# Supplementary Note: Sequence Determinants of a Minibinder Interface on a Bacterial Enoyl-CoA Hydratase

The surface covered by the binder is built around one target helix with a greasy face. A strand and an acidic loop lead into it, and a second loop and the chain's C-terminal end flank it. The target is a bacterial enoyl-CoA hydratase, possibly one domain of it; the binder is a 65-residue minibinder. The structures and the outcomes below are all computed predictions, not laboratory measurements.

Target sequence: MTNGYVAFLLPRSWQEKMTARLDGGRFCHCELMFEQNDDGTWKTVSSLPKTGVRLRHVTLEGSHWVKVPVVVDADLCKAWYALHTGQNYDWLGLVTTKLPFINGHKGKWFCSELVAALLGLSNAGSYGIEDLYRYVKQ

Starting binder sequence: QRYRRFQSPEAQARLIESLLEQLARIVASGKVKDKALAEAILRIIMSRSPEHRETAREILEELRR

The predicted pose of the binder on its target:
């Protein structure tokens, strides 16, 4: 178990403001920051329409990011990522760029549904971004 | 005093069960290309959850066939 954050993005562009309006809330995007690296960046996972499920190493700094503390199991987050993308990161001392998925799950994920699933929430596919924020902020 | 954090035992169990369901489907397909990665994931699940250990072991045995 590790300390992490769910990071919620406040909209700035017209497209982002429309996304927030369609979601019914104040945010247009969210990401799970599940493990901090030695250099201070975070292993951060989300899903985007253009790329699908994505992991990156970032800090998500700036006033347009609202970060809510959570406790996560970083190793289970890595396992989830590997199973849903067919990519493995070197979290077990192994490095591989090819994974076993033939006809595996390639479903489209909204960012909030992905984060809800990684948090182990029941009915994760029903979470909008504002719904997720209200849940984690309680 | 309810946990607002999402790593309650129930939340972690749901995540583990979801991973096991996905692994079982993939292994049953017979088309696993990276058996070492699948095995590594199963071993993490076994270490995290004694209650899921037998299920993970069964999938691991099928993977190795």
């Amino acid at each position: 178990m590790t300390n992490g954050y769910v990071a919620f993005l406040l909209p700035r562009s017209w497209q982002e403001k429309m996304t927030a309006r369609l979601d019914g809330g104040r945010f247009c995007h969210c990401e799970l920051m599940f493990e901090q690296n030695d250099d201070g960046t975070w292993k951060t996972v989300s899903s985007l329409p253009k790329t699908g499920v994505r992991l990156r190493h970032v800090t998500l700094e700036g006033s347009h990011w609202v970060k809510v503390p959570v406790v996560v199991d970083a190793d289970l987050c890595k396992a989830w990522y590997a199973l849903h993308t067919g990519q493995n990161y070197d979290w077990l001392g192994l490095v591989t760029t090819k994974l076993p998925f033939i006809n595996g799950h390639k479903g489209k994920w909204f960012c909030s549904e992905l984060v809800a699933a990684l948090l182990g929430l029941s009915n994760a596919g029903s979470y909008g971004i504002e719904d997720l924020y209200r849940y984690v902020k309680q | 005093q309810r946990y607002r954090r999402f790593q309650s035992p129930e939340a972690q169990a749901r995540l583990i069960e979801s991973l096991l369901e996905q692994l079982a489907r993939i292994v049953a397909s017979g088309k696993v290309k990276d058996k070492a990665l699948a095995e590594a994931i199963l071993r993490i699940i076994m270490s995290r959850s004694p209650e899921h250990r037998e299920t993970a072991r069964e999938i691991l045995e099928e993977l190795r066939r």

On the target, the central helix presents L76, A79, W80 and L83, with H84 at its end. Before it come V70 and V71 in the strand and the acidic pair D73 and D75. G120 and S122 lie in the flanking loop, and Y135 and V136 near the C-terminus.

In the starting design, binder helix 1 places L15, I16, L19 and L23 on the apolar helix face, while Q12 hydrogen-bonds to target D73. Binder helix 2 adds I41 and I44, plus R48, which forms salt bridges with D73 and D75. The binder's N-terminal loop reaches the strand and the C-terminal end. Each step below changes the baseline, the best design so far.

## 1. K to R at position 31

All told, the K to R variant at position 31 is predicted to bind the target more weakly. K31 sits in the loop between the binder's helices and only grazes target I102 and N103. R31 makes no lasting contact with the target. Both side chains are positively charged, and the loss of so faint a contact does not clearly explain the result. K31 stays.

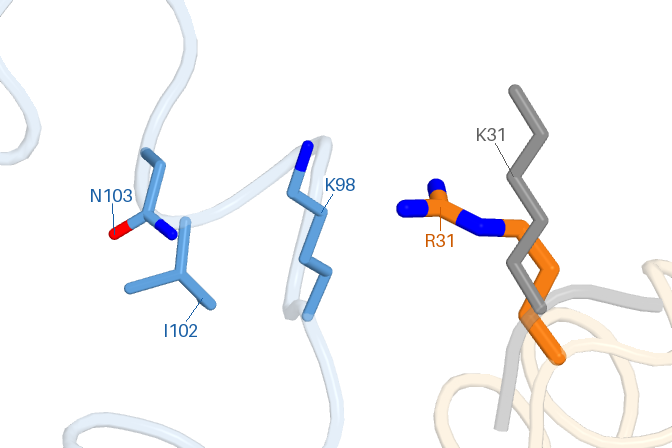
Close-up of K to R at position 31, with the old side chain gray, the new one orange, and target residues K98, I102 and N103 blue. Throughout, dashed lines are the polar contacts of just the one model drawn; the text follows the consensus of the predictions, so the two can differ.

## 2. Q to Y at position 7 with A to T at position 11

Predicted binding after Q to Y at position 7 and A to T at position 11 is worse than that of the baseline. In the N-terminal loop, Q7 lies against target M1, V71 and V72; Y7 keeps M1 and V71 but loses V72. At the start of helix 1, A11 rests on target G120, whereas T11 contacts M1 and L119 and hydrogen-bonds to the backbone of L119. The binder also shifts, and R5 picks up contacts with N3, G4 and Y5 of the target. These additions do not rescue the design. One possible reason is that the larger side chains disturb a close fit, but the pair cannot be separated. Neither mutation is kept.

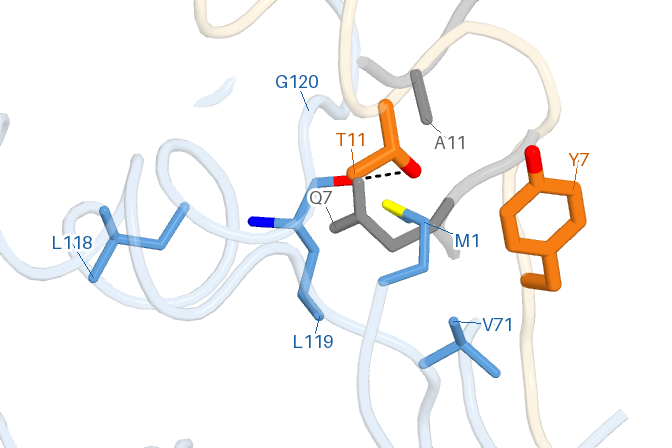
Close-up of Q to Y at position 7 and A to T at position 11, the old binder laid onto the new pose, with target residues M1, V71, L118, L119 and G120.

## 3. R to T at position 25 with I to F at position 26

The binder is altered by R to T at position 25 and I to F at position 26, and its grip on the target is predicted to be loosened. Both residues are in helix 1. R25 brushes target H105, a contact T25 lacks. I26 hardly meets target L83, while F26 packs against it. The binder's placement shifts as well. A fuller apolar contact thus accompanies a poorer result, which the listed contacts do not explain. The baseline is unchanged.

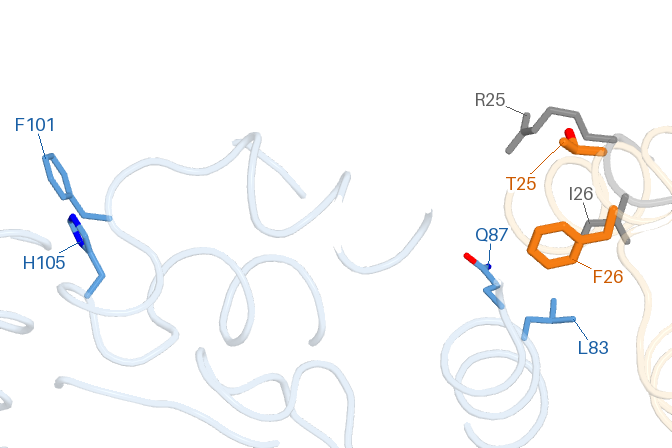
Close-up of R to T at position 25 and I to F at position 26, with target residues L83, Q87, F101 and H105.

## 4. Q to N at position 12 with L to K at position 23

annotation // Q to N at position 12, L to K at position 23 // probably a much worse binder, by prediction. In the baseline, Q12 hydrogen-bonds to target D73 and L23 packs on target L83, both from helix 1. With N12 and K23, the prediction no longer settles on a reliable placement, so no new contacts can be read. Putting a charged lysine where leucine meets leucine is a plausible cause, though the shorter N12 may contribute. Both mutations are dropped.

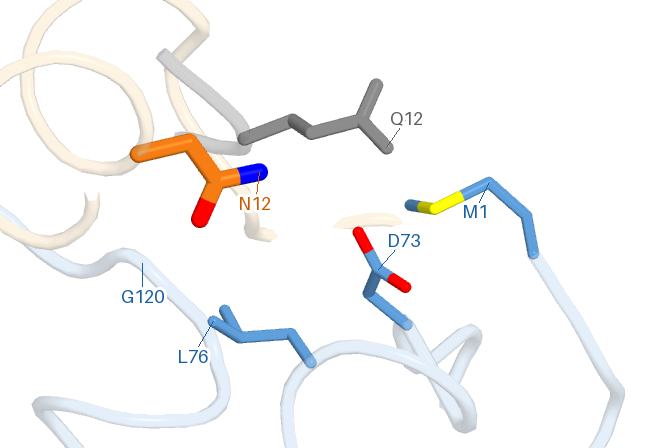
Close-up of Q to N at position 12, with target residues M1, D73, L76 and G120.

## 5. R to A at position 4 with Q to N at position 12

Entry type: variant. Change: R to A at position 4, Q to N at position 12. Verdict: predicted to be destabilizing for binding. R4, in the N-terminal loop, packs on target Q138 and hydrogen-bonds to its backbone; A4 merely skims P69 and V70. Q12 gives up its hydrogen bond to D73, and N12 has only a faint contact with L76. The binder shifts too. The loss of two polar contacts probably matters, but their shares are unknown. The starting residues remain.

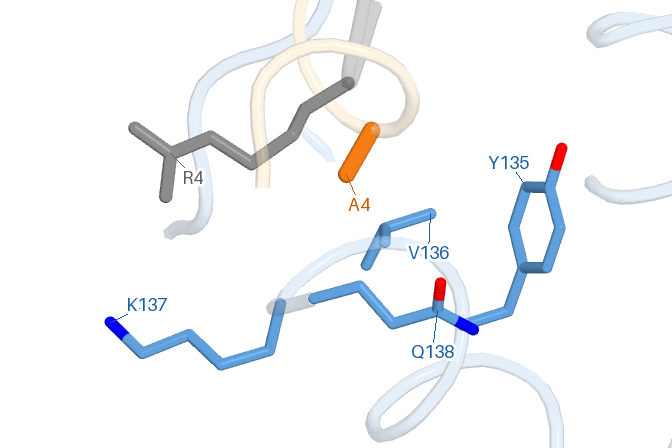
Close-up of R to A at position 4, with target residues Y135, V136, K137 and Q138.

## 6. K to N at position 31

All told, the K to N variant at position 31 is predicted to bind the target about as well as the baseline. N31 has no lasting target contact, replacing K31's light touch on I102 and N103. The placement shifts, and R14 in helix 1 gains contact with target L121. Losing the positive charge here carries no clear predicted cost, so K31's faint contact seems dispensable. The mutation is not carried forward.

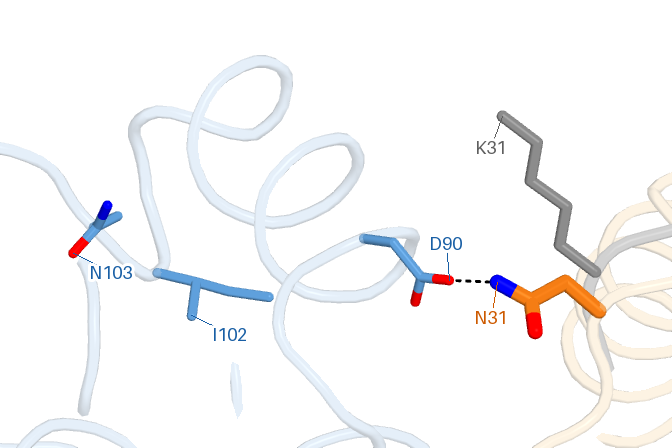
Close-up of K to N at position 31, with target residues D90, I102 and N103.

## 7. R to Y at position 4 with Q to R at position 22

Predicted binding after R to Y at position 4 and Q to R at position 22 is better than that of the baseline. Y4 trades R4's packing and hydrogen bond at Q138 for light touches on V70, V71 and V136. In helix 1, Q22 hydrogen-bonds to target H84; R22 instead hydrogen-bonds to the backbone of L83 and packs on both L83 and H84. The longer arginine's broader contact may help, but the two mutations are not isolated. Both enter the new baseline.

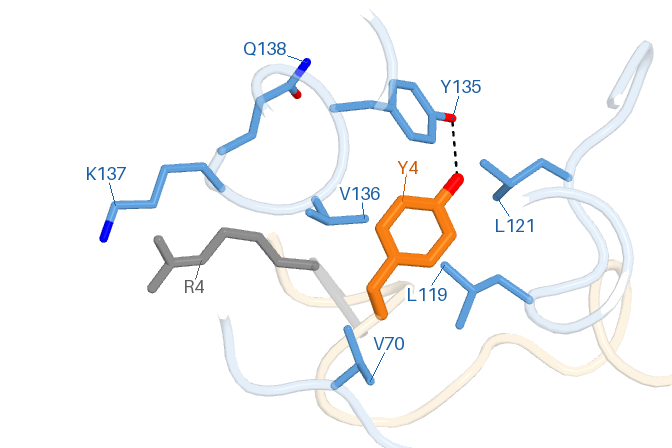
Close-up of R to Y at position 4, with target residues V70, L119, L121, Y135, V136, K137 and Q138.

## 8. Y to P at position 4

The binder is altered by Y to P at position 4, and its grip on the target is predicted to stay about as it was. Y4 only lightly meets V70, V71 and V136, and P4 has no lasting contact with the target. With so little contact to lose, a near-neutral result is reasonable. Y4 remains in the baseline.

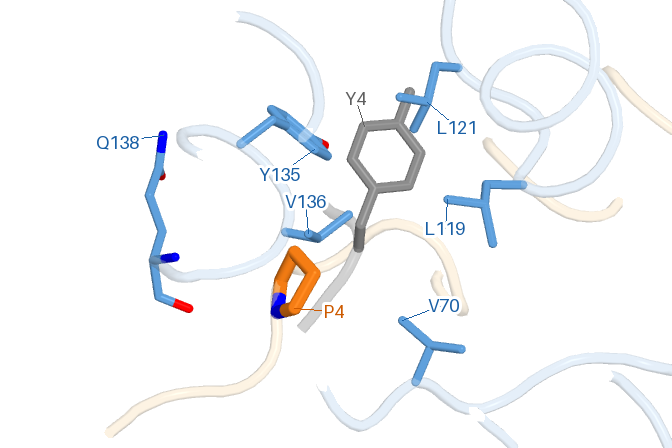
Close-up of Y to P at position 4, with target residues V70, L119, L121, Y135, V136 and Q138.

## 9. L to E at position 37

annotation // L to E at position 37 // probably a better binder, by prediction. L37, in helix 2, packs on target N88; E37 barely reaches A82. The binder shifts, Y3 now packs on target P69, and Q12 adds packing on L76. Because the local contact shrinks, the benefit may come from this resettling rather than from E37's own touch. The mutation joins Y4 and R22 in the new baseline.

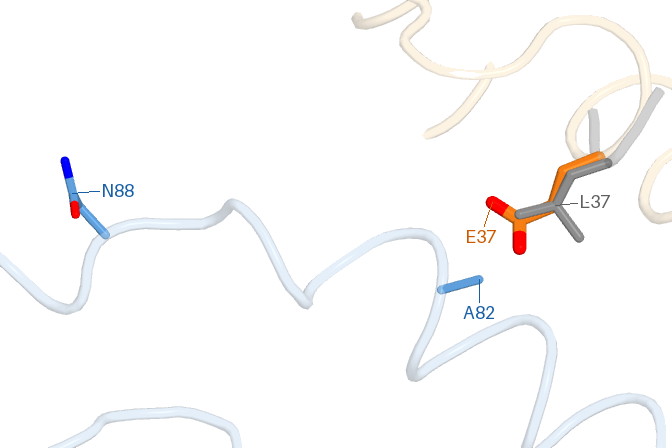
Close-up of L to E at position 37, with target residues A82 and N88.

## 10. Q to L at position 7 with A to G at position 11

Entry type: variant. Change: Q to L at position 7, A to G at position 11. Verdict: predicted to be destabilizing for binding. Q7 packs on target V71 and V72; L7 keeps V72 but turns to M1 and D73. A11's packing on G120 fades to a light touch with G11, and R14 loses L121. Glycine has no side chain to fill the space, a possible factor, but this pair leaves the cause open. The baseline stands.

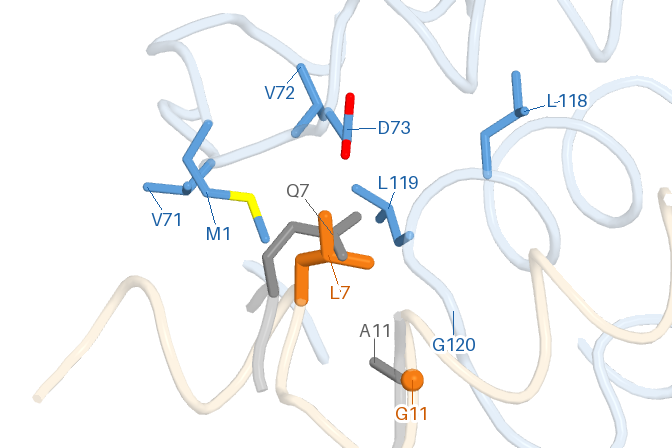
Close-up of Q to L at position 7 and A to G at position 11, with target residues M1, V71, V72, D73, L118, L119 and G120.

## 11. R to K at position 48

All told, the R to K variant at position 48 is predicted to bind the target about equally well. From helix 2, R48 forms salt bridges with D73 and D75. K48 retains both and also packs on D73, D75 and L76. Y3 loses P69 and I44 loses D75. Keeping the positive charge opposite two acids likely explains the tolerance. R48 is retained.

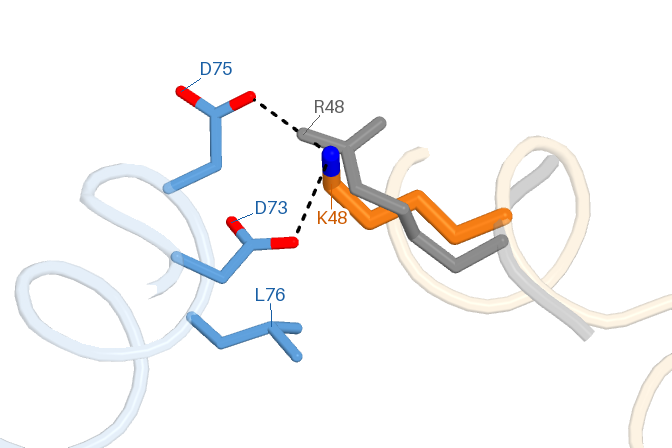
Close-up of R to K at position 48, with target residues D73, D75 and L76.

## 12. R to I at position 5 with R to E at position 22

Predicted binding after R to I at position 5 and R to E at position 22 is far worse than that of the baseline. R5, in the N-terminal loop, just touches V71, while I5 packs on L119 and Y135. E22 still packs on L83 but loses H84 and the hydrogen bond to L83's backbone. Y3 also loses P69. The reversed charge and missing hydrogen bond at position 22 may weigh heavily, though the pair does not prove it. Both arginines stay.

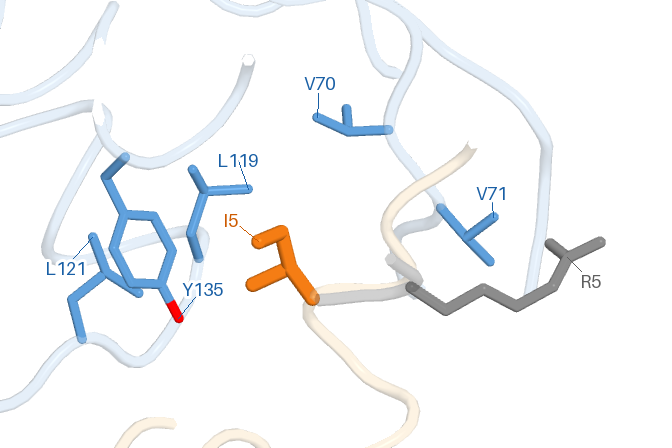
Close-up of R to I at position 5, the old binder laid onto the new pose, with target residues V70, V71, L119, L121 and Y135.

## 13. A to V at position 11 with I to F at position 16

The binder is altered by A to V at position 11 and I to F at position 16, and its grip on the target is predicted to be greatly loosened. In the baseline, A11 packs on G120 and I16 on L76. The variant yields no dependable placement, leaving its contacts unknown. Both new side chains are larger, so crowding is a reasonable suspicion, with no way to assign it to one position. A11 and I16 remain.

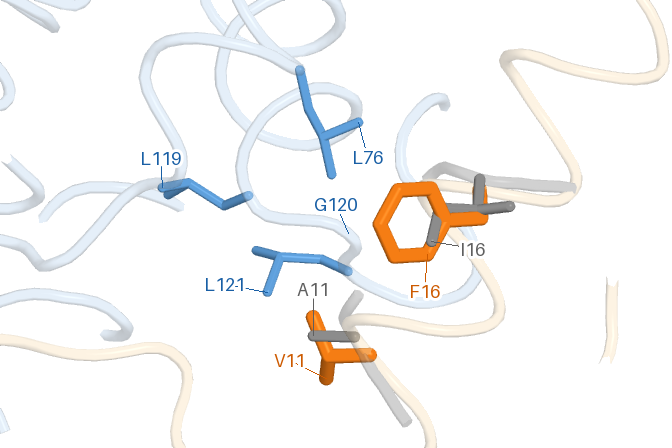
Close-up of A to V at position 11 and I to F at position 16, the variant laid onto the earlier design's pose, with target residues L76, L119, G120 and L121.

## 14. Q to L at position 7

annotation // Q to L at position 7 // probably a worse binder, by prediction. This variant isolates L7. Q7's packing on V71 and V72 gives way to contact with M1 and D73, and Q12 loses its packing on L76. An apolar leucine beside charged D73 is a poor chemical match, which may contribute. Q7 is kept.

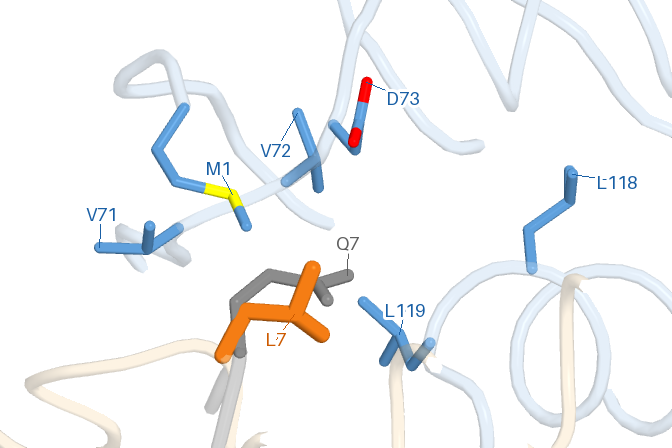
Close-up of Q to L at position 7, with target residues M1, V71, V72, D73, L118 and L119.

## 15. R to I at position 5 with I to Y at position 26

Entry type: variant. Change: R to I at position 5, I to Y at position 26. Verdict: predicted to be destabilizing for binding. I5 packs on Y135 and V136 and forms a backbone-to-backbone hydrogen bond with V71, where R5 had only a light touch. Y26 meets L83 as faintly as I26 did, and F6 gains V71. The contacts increase while the prediction worsens, so they do not explain the result. The baseline keeps R5 and I26.

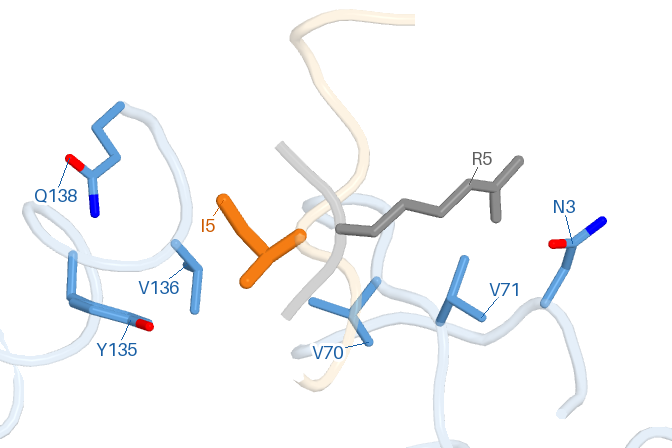
Close-up of R to I at position 5, with target residues N3, V70, V71, Y135, V136 and Q138.

## 16. L to A at position 19

All told, the L to A variant at position 19 is predicted to bind the target far more weakly. L19, in the middle of helix 1, packs on L76, A79, W80 and L83. With A19, no trustworthy placement emerges. Alanine is also apolar but much smaller, so the likely loss is the bulk that fills this greasy surface. L19 stays.

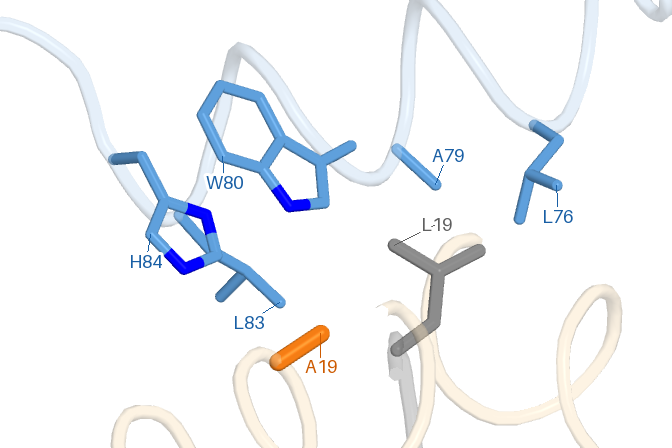
Close-up of L to A at position 19, with target residues L76, A79, W80, L83 and H84.

## 17. Y to T at position 4

Predicted binding after Y to T at position 4 is on par with that of the baseline. Y4 has no lasting target contact in this baseline; T4 lightly touches P69, V70, V71 and V136, while R14 loses L121. Such faint contacts fit a near-neutral outcome. Y4 is kept.

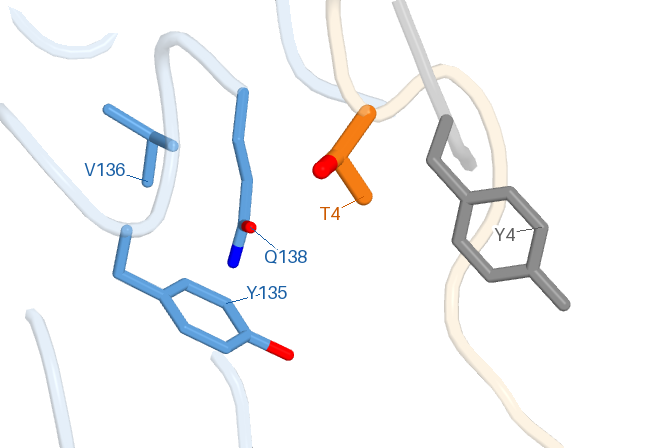
Close-up of Y to T at position 4, with target residues Y135, V136 and Q138.

## The final design

The best design is the baseline set at step 9, carrying Y4, R22 and E37. It is predicted to bind far better than the starting design.

Final binder sequence: QRYYRFQSPEAQARLIESLLERLARIVASGKVKDKAEAEAILRIIMSRSPEHRETAREILEELRR

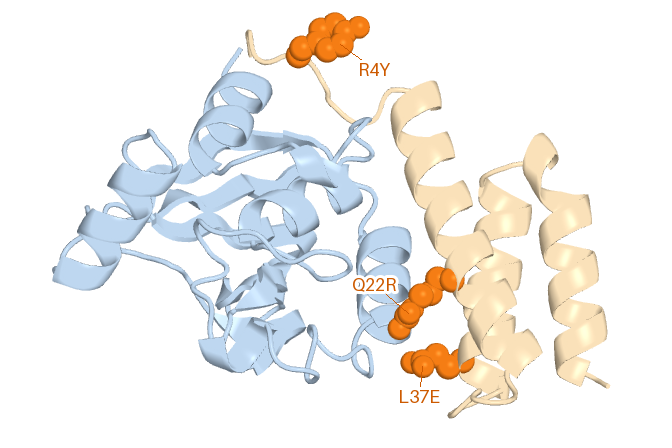
The whole final complex, target pale blue and binder pale orange, with side chains that differ from the start as orange spheres.

## What this target wants from a binder

The predictions favor a bulky apolar core on helix 1. L19 has the clearest support: shortening it alone is predicted to be very costly. L15, I16 and L23 share the target's L76, L118 and L83 surface, and the paired tests advise against a larger aromatic at position 16 or a charge at position 23, without proving either.

Around that core, polar residues need matched partners. Position 48 wants a positive charge facing D73 and D75, and either arginine or lysine serves. Q12 suits D73, while asparagine appears only in losing pairs. At position 22, arginine appears in a gain and glutamate in a large loss, each alongside another mutation.

Position 7 favors glutamine over leucine, and tyrosine also fares poorly in a pair. Position 11 favors small alanine beside G120: glycine, threonine and valine all appear in losing pairs. R5 is best left alone, since isoleucine loses in two pairs despite added contacts. Position 4 is permissive once R22 is present, with tyrosine, proline and threonine nearly equivalent. Glutamate is favored at position 37, at the edge of the site. Position 31 tolerates asparagine but, for no evident reason, not arginine. Above all, extra contacts alone are a poor guide; the predictions favor keeping the central packing and charge pairing intact.